# Mutating a minibinder against pyruvate synthase

The target is pyruvate synthase from a candidate division WS1 bacterium, possibly a single domain of it: MSDMVEVRWHGRGGQGAKTASYILAVAAAEQGWQVQAFPEYGAERRGAPMKSYVRMSHGPLRLRSAVQEPSVVVVLDGTLVAGEHVAAGVPADGLILLNGTEDPAALKQRLGLPDTVKVGVVDATTIATETIGRPIPNTPMLGALAKLGDIVSLQAAEAAVRKTLGTKLAPAVVEGNMQAIQRAYEEVKVA

The starting binder has 65 residues: DDDENEKIFVVIFFKNEDGDDVFMQIYKVKSVSEAEDVANSVDPKKLDPNVDEKTIKEYEVLRFN

Folding the sequences together gives this model.
């Protein structure tokens, strides 16, 4: 990968893509990246498709355009795969992470991806329900990203969640998020 | 090399008139005073062409030990 890493999040309104983008940005900044984050323009509506972007570089960030060649794509809702071109712009050495239960090799084949692209799948919704008590898949996917993305460590992702969400949520919910991140890190399947 | 050095970041949020986030940038800084200086000096128009004169700038300071 180049010195620049770009992450595109695909989700539906209410699934936490913007929050996860913020948390990822904080984790990366703590690890020494220069970081920008921005949603796709337009008002977010619950249930509607939406995108959010994180751009990371060890050098100055001077980009003024949307992310066109994301090194990493995170998909929070599998129903977006058919209509949103979730693999668009992903390079041969890129990563696609999906919240779901599909076999990652089957997903790679269905998307027509070269063998060099990594595809990760984890049931982040079930993990979130069982650990946090809500079926919002955003924070568990940070664990899968830490496992496969080579951009932020598990420890940096956990610290970022505590620093961003930890003053806003009950301690039990914060610890549920830690368990969710850890489980997704351990459970993500890759092809 | 002492673990007591604090990492300080300023997170600058740019919001439209409706309060929606338009753009965010994070800077590492040496102190809370520098965080305020950086937040006040950043020209939003130079970061994102969709940011205009009506964009509201807010910031948050984060500290890691």
């Amino acid at each position: 990968m180049s010195d620049m890493v770009e992450v595109r999040w695909h989700g539906r309104g209410g699934q936490g893509a913007k929050t996860a983008s913020y948390i990822l940005a904080v984790a990366a900044a703590e690890q020494g990246w220069q970081v920008q984050a921005f949603p796709e323009y337009g008002a977010e509506r619950r249930g509607a498709p939406m995108k959010s972007y994180v751009r990371m570089s060890h050098g100055p960030l001077r980009l003024r355009s949307a992310v066109q060649e994301p090194s990493v794509v995170v998909v929070l809702d599998g129903t977006l795969v058919a209509g949103e071109h979730v693999a668009a712009g992903v390079p041969a050495d890129g990563l696609i992470l999906l919240n779901g239960t599909e076999d990652p090799a089957a997903l790679k084949q269905r998307l027509g991806l070269p063998d060099t692209v990594k595809v990760g799948v984890v049931d982040a919704t079930t993990i979130a329900t069982e650990t946090i008590g809500r079926p919002i898949p955003n924070t568990p996917m940070l664990g899968a990203l830490a496992k496969l993305g080579d951009i932020v460590s598990l420890q940096a992702a956990e610290a970022a969640v505590r620093k961003t969400l930890g003053t806003k949520l009950a301690p039990a919910v914060v610890e549920g998020n830690m368990q969710a991140i850890q489980r997704a890190y351990e459970e993500v399947k890759v092809a | 090399d002492d673990d007591e050095n604090e990492k300080i970041f300023v997170v600058i949020f740019f919001k439209n008139e409706d309060g929606d986030d338009v753009f965010m940038q994070i800077y590492k800084v040496k102190s809370v005073s520098e965080a305020e200086d950086v937040a006040n000096s950043v020209d939003p128009k130079k970061l994102d062409p969709n940011v205009d004169e009506k964009t509201i700038k807010e910031y948050e300071v984060l500290r890691f030990n």

On the target, the site spans a helical face (Tyr22, Val26, Ala29, Glu30, Lys163), a strand from Val35 to Pro39 that pairs with the binder's second strand, and nearby loops. No binder here has been made or assayed; all structures and outcomes are computed. Each step mutates the best design so far, the parent sequence.

## Step 1: V11R, V22I, Q25R

If V11R, V22I and Q25R are tested together, they are predicted to come out ahead of the parent sequence. On the first strand, Arg11 trades valine's contact with target Tyr22 for target Val26 and Thr164. On the second, Arg25 still lies against target Gln36 but hydrogen-bonds to the target's Leu61 backbone instead, while position 22 remains peripheral. Binder Asp21 gains a salt bridge to target Lys18, though binder Ile26 loses a backbone hydrogen bond. Arginine's reach may help, but no mutation is isolated. All three carry forward.

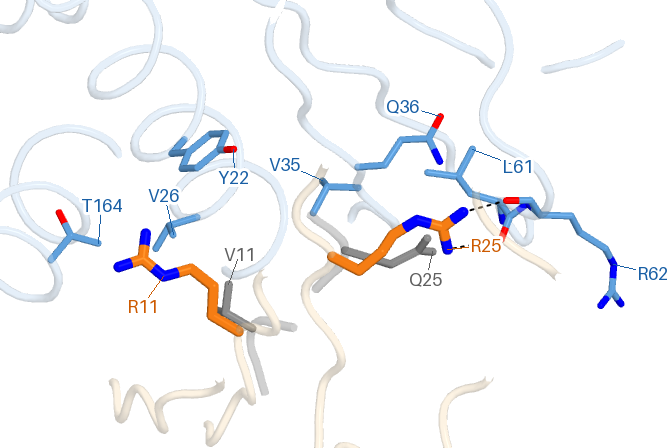
Q25R and V11R near target Tyr22, Val26, Gln36, Leu61 and Thr164, with old side chains gray, new ones orange and target residues blue. Each close-up shows one of several predicted models, with close polar atoms joined by dashes; some don't hold up in repeat predictions, and the text doesn't count them.

## Step 2: L47M, F64I

L47M with F64I lowers predicted affinity sharply. In the binder's loop, Met47 keeps the backbone hydrogen bond to target Arg64. On the third strand, Ile64 retains target Glu30 and Lys163 but loses Val26 and Ala159, suggesting that it cannot span the patch the phenyl ring covers. Neither mutation stays.

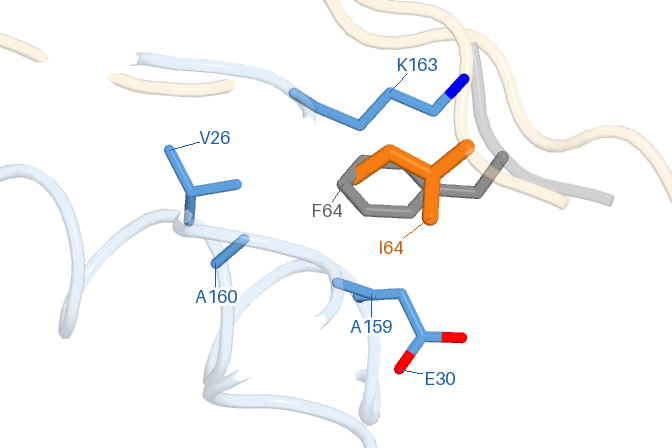
F64I beside target Val26, Glu30, Ala159 and Lys163.

## Step 3: V10A, I22L

The V10A, I22L variant behaves as an improved binder in the prediction. Position 10 has no lasting target contact either way. Leu22 brushes target Tyr41 and Arg64 as well as Phe38 and Pro39, and binder Phe23 now rests against that arginine. Leucine's shape may suit this edge, though an indirect effect of Ala10 is possible. Both join the parent sequence.

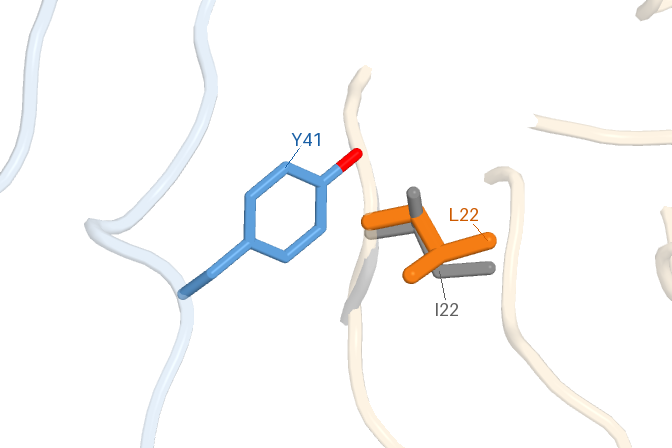
I22L beside target Tyr41.

## Step 4: F9W, F13Y, F64R

Adding F9W, F13Y and F64R should make predicted binding far weaker. No reliable bound arrangement emerges. In the parent sequence, these phenylalanines cover the target's helical face, including Tyr22, Val26 and Ala29. Extra bulk or polarity may disrupt that fit, but the culprit is unknown. The set is dropped.

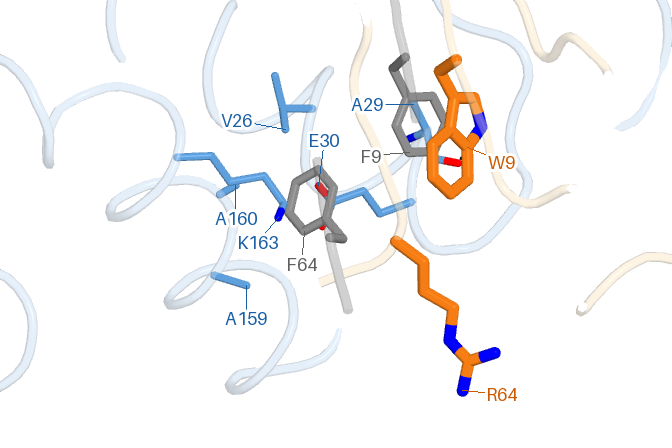
F64R and F9W near target Val26, Ala29, Glu30 and Lys163.

## Step 5: R63S, F64Q

The computed annotation for R63S with F64Q is affinity-reducing. Both new residues only graze target Lys163, giving up Arg63's backbone hydrogen bond and Phe64's broad packing. Binder Lys7 also loses its salt bridge to target Glu30. As in step 2, removing the ring plausibly loosens this end of the interface. Both are discarded.

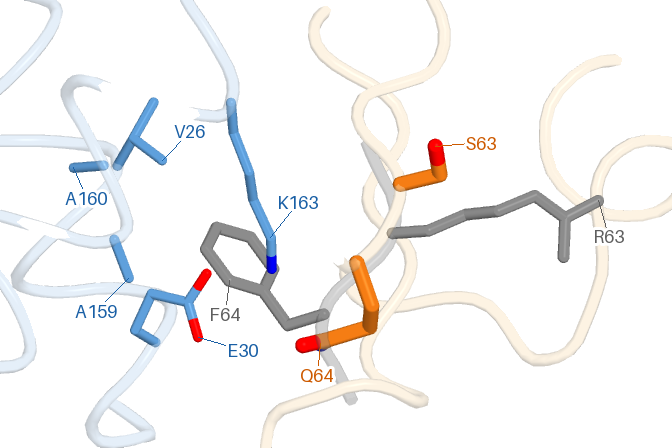
F64Q and R63S near target Val26, Glu30, Ala159 and Lys163.

## Step 6: F9I, L22F, D48A

F9I with L22F and D48A is worth a look, because it is predicted to impair binding severely. The complex cannot be modelled with confidence. The mutations remove the ring lying on target Ala29 and Glu30, enlarge position 22, and delete the charge that pairs with target Arg64. Any could be responsible, and none is kept.

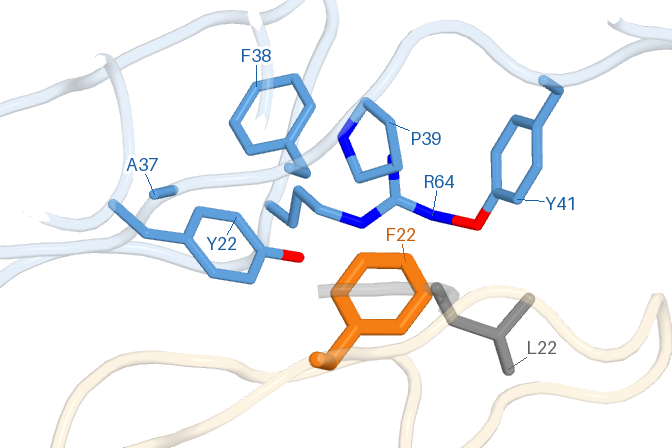
L22F, laid onto the earlier design's pose, near target Phe38, Pro39, Tyr41 and Arg64.

## Step 7: D21E, I26V, L62M

If D21E, I26V and L62M are tested, the prediction is that they fall behind the parent sequence. Glu21 keeps the salt bridge to target Lys18 while exchanging target Pro39 for Tyr22, and Met62 still contacts target Val26. Valine at binder position 26, one carbon shorter, loses target Ala25 and Val26. That thinner nonpolar packing is a likely cost. The parent sequence stands.

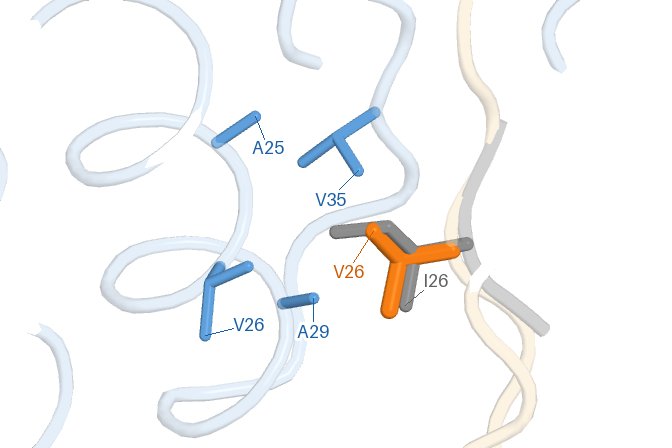
I26V among target Ala25, Val26, Ala29 and Val35.

## Step 8: L22V, L47I, D48Y

Together, L22V, L47I and D48Y greatly lower modelled affinity. Ile47 loses the backbone hydrogen bond to target Arg64, neutral Tyr48 cannot replace the salt bridge, and binder Val22 no longer reaches that arginine. The combined loss of hold on the target's loop probably explains the drop. All are rejected.

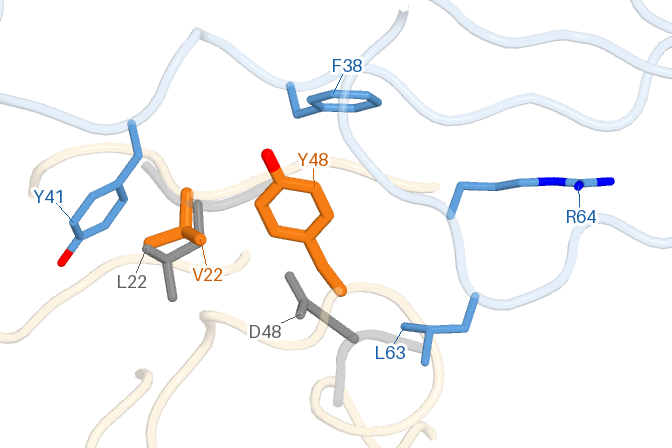
D48Y and L22V near target Phe38, Tyr41, Leu63 and Arg64.

## Step 9: L47A, P49S

Variant L47A, P49S is modelled as a compromised binder. Ala47 loses the backbone hydrogen bond to target Arg64, and Ser49 gives up proline's packing on target Leu63. A small side chain and the loss of a rigid ring may let the binder's loop slacken. Neither carries forward.

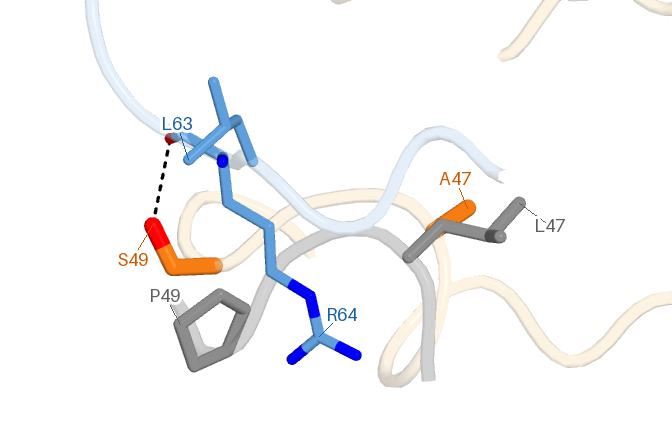
P49S and L47A beside target Leu63 and Arg64.

## Step 10: F9K, M24N, R25T

Adding F9K, M24N and R25T is expected to make binding much weaker. No dependable complex is predicted. Polar residues replace Phe9 and Met24, which lie against the target's helix, and threonine shortens the side chain resting on target Gln36. Lost hydrophobic contact is a reasonable but unconfirmed explanation. The set is left out.

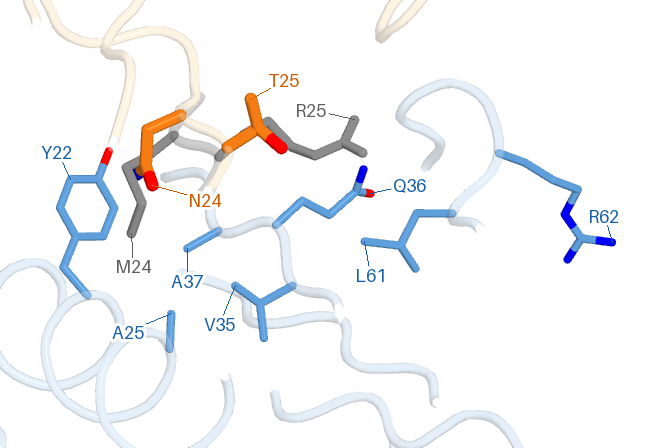
M24N and R25T, laid onto the earlier design's pose, near target Tyr22, Gln36 and Ala37.

## Step 11: Y27F, L47V, E53D

Y27F, L47V and E53D together earn a predicted annotation of affinity-reducing. Positions 27 and 53 make no sustained target contact, while Val47 loses the backbone hydrogen bond to target Arg64. Leucine and methionine keep this bond; variants with isoleucine, alanine or valine do not. A long side chain without beta-branching may therefore best position the loop. The parent sequence is unchanged.

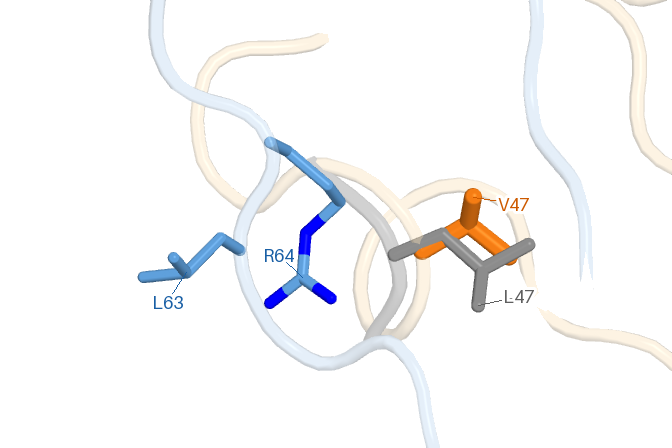
L47V beside target Leu63 and Arg64.

## Step 12: R11E, I26V

R11E with I26V deserves attention for its large predicted loss of binding. Glu11 hardly reaches target Val26, and the binder's valine again loses target Ala25 and Val26, although binder Met24 picks up some packing. The drop exceeds that of step 7, hinting that glutamate suits this nonpolar spot poorly, though the accompanying mutations differ. Both are dropped.

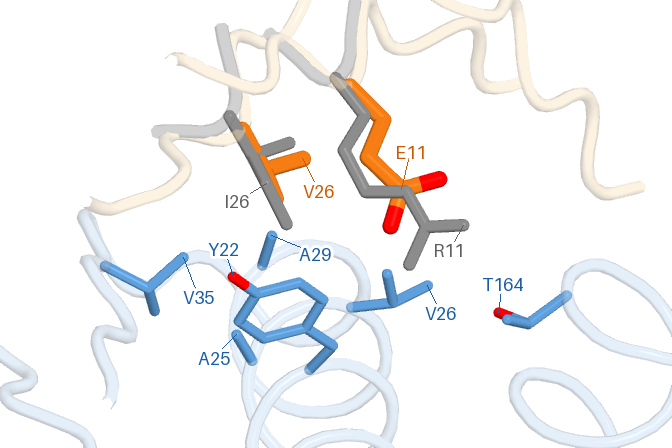
I26V and R11E near target Tyr22, Ala25, Val26 and Ala29.

## Step 13: L22I, L62D

If L22I and L62D are tested, they are expected to finish far behind the parent sequence. Ile22 withdraws from target Tyr41 and Arg64. Asp62 replaces leucine's packing on target Val26 with a glancing contact. A short, charged side chain beside that valine is probably costly, although reverting position 22 may contribute. Neither is retained.

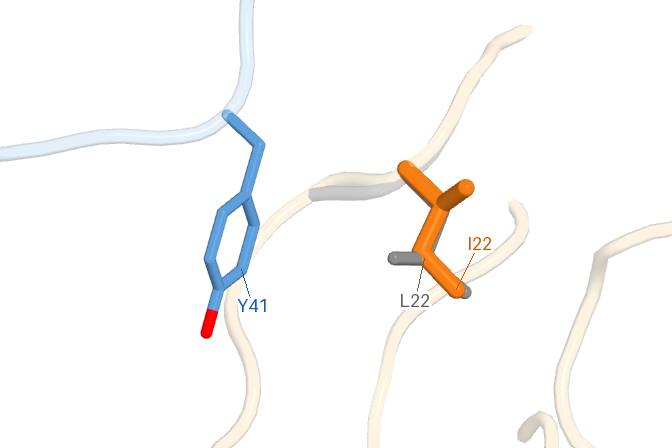
L22I beside target Tyr41.

## Step 14: M24I, D48Y

M24I with D48Y cuts predicted affinity steeply. The bound position is too uncertain to read contacts from. Branched isoleucine may fit poorly where Met24 lies on target Tyr22 and pairs with the target's Ala37 backbone. However, D48Y also features in step 8's large drop, so M24I need not be responsible. Both are set aside.

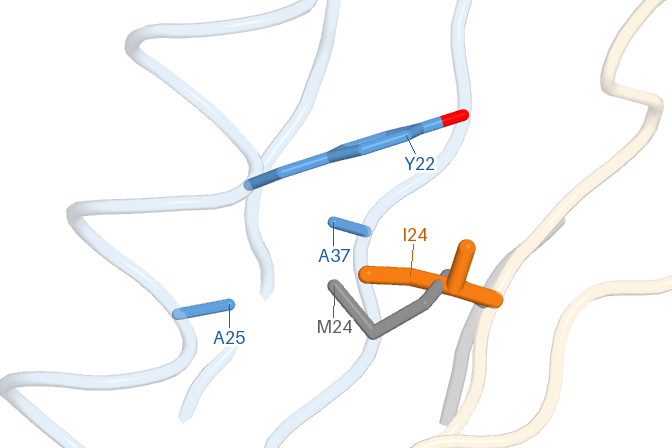
M24I beside target Tyr22, Ala25 and Ala37.

## Step 15: D21S, R63F

Variant D21S, R63F behaves computationally as a badly compromised binder. Ser21 hydrogen-bonds to target Tyr22 but forfeits the salt bridge to target Lys18. Phe63 preserves the backbone hydrogen bond to target Lys163, while binder Lys7 loses packing on target Glu30. The missing charge pair is a plausible cause. Neither mutation is adopted.

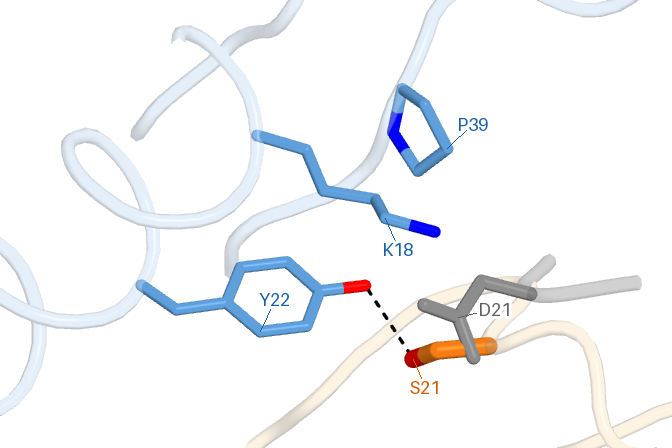
D21S near target Lys18, Tyr22 and Pro39.

## What the target asks of a binder

The best design comes from step 3 and differs from the start by V10A, V11R, V22L and Q25R. It is predicted to bind far better than the start, with a confidently modelled interface.

Its sequence is: DDDENEKIFARIFFKNEDGDDLFMRIYKVKSVSEAEDVANSVDPKKLDPNVDEKTIKEYEVLRFN

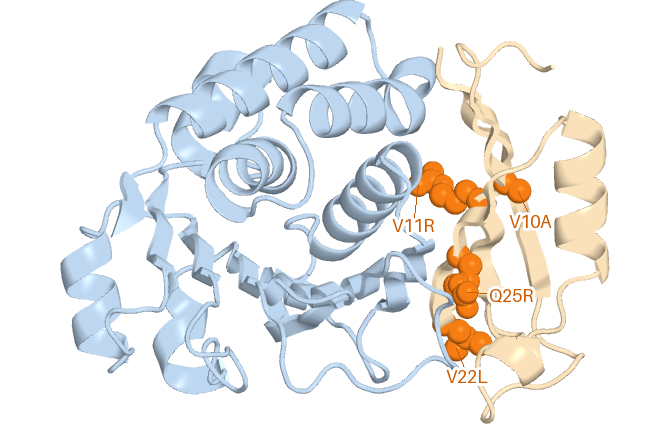
The whole final complex, with the target pale blue, the binder pale orange and side chains that differ from the start as orange spheres.

Every step combines mutations, so single-position preferences are inferences. The predictions favor broad hydrophobic cover of the target's helical face by binder Phe9, Phe13, Met24, Ile26, Leu62 and Phe64, with Met24 also pairing backbones with target Ala37. They favor long arginines at binder positions 11 and 25, and leucine at 22.

Around this core, they favor complementary charges: binder Lys7 with target Glu30, binder Asp21 with target Lys18, and binder Asp48 with target Arg64. Binder Leu47 and Pro49 appear to hold the loop against target Leu63 and Arg64.

The predictions argue against shrinking the hydrophobic side chains or making them polar, placing acids beside target Val26, removing the charge at binder position 21 or 48, and using small or beta-branched residues at 47.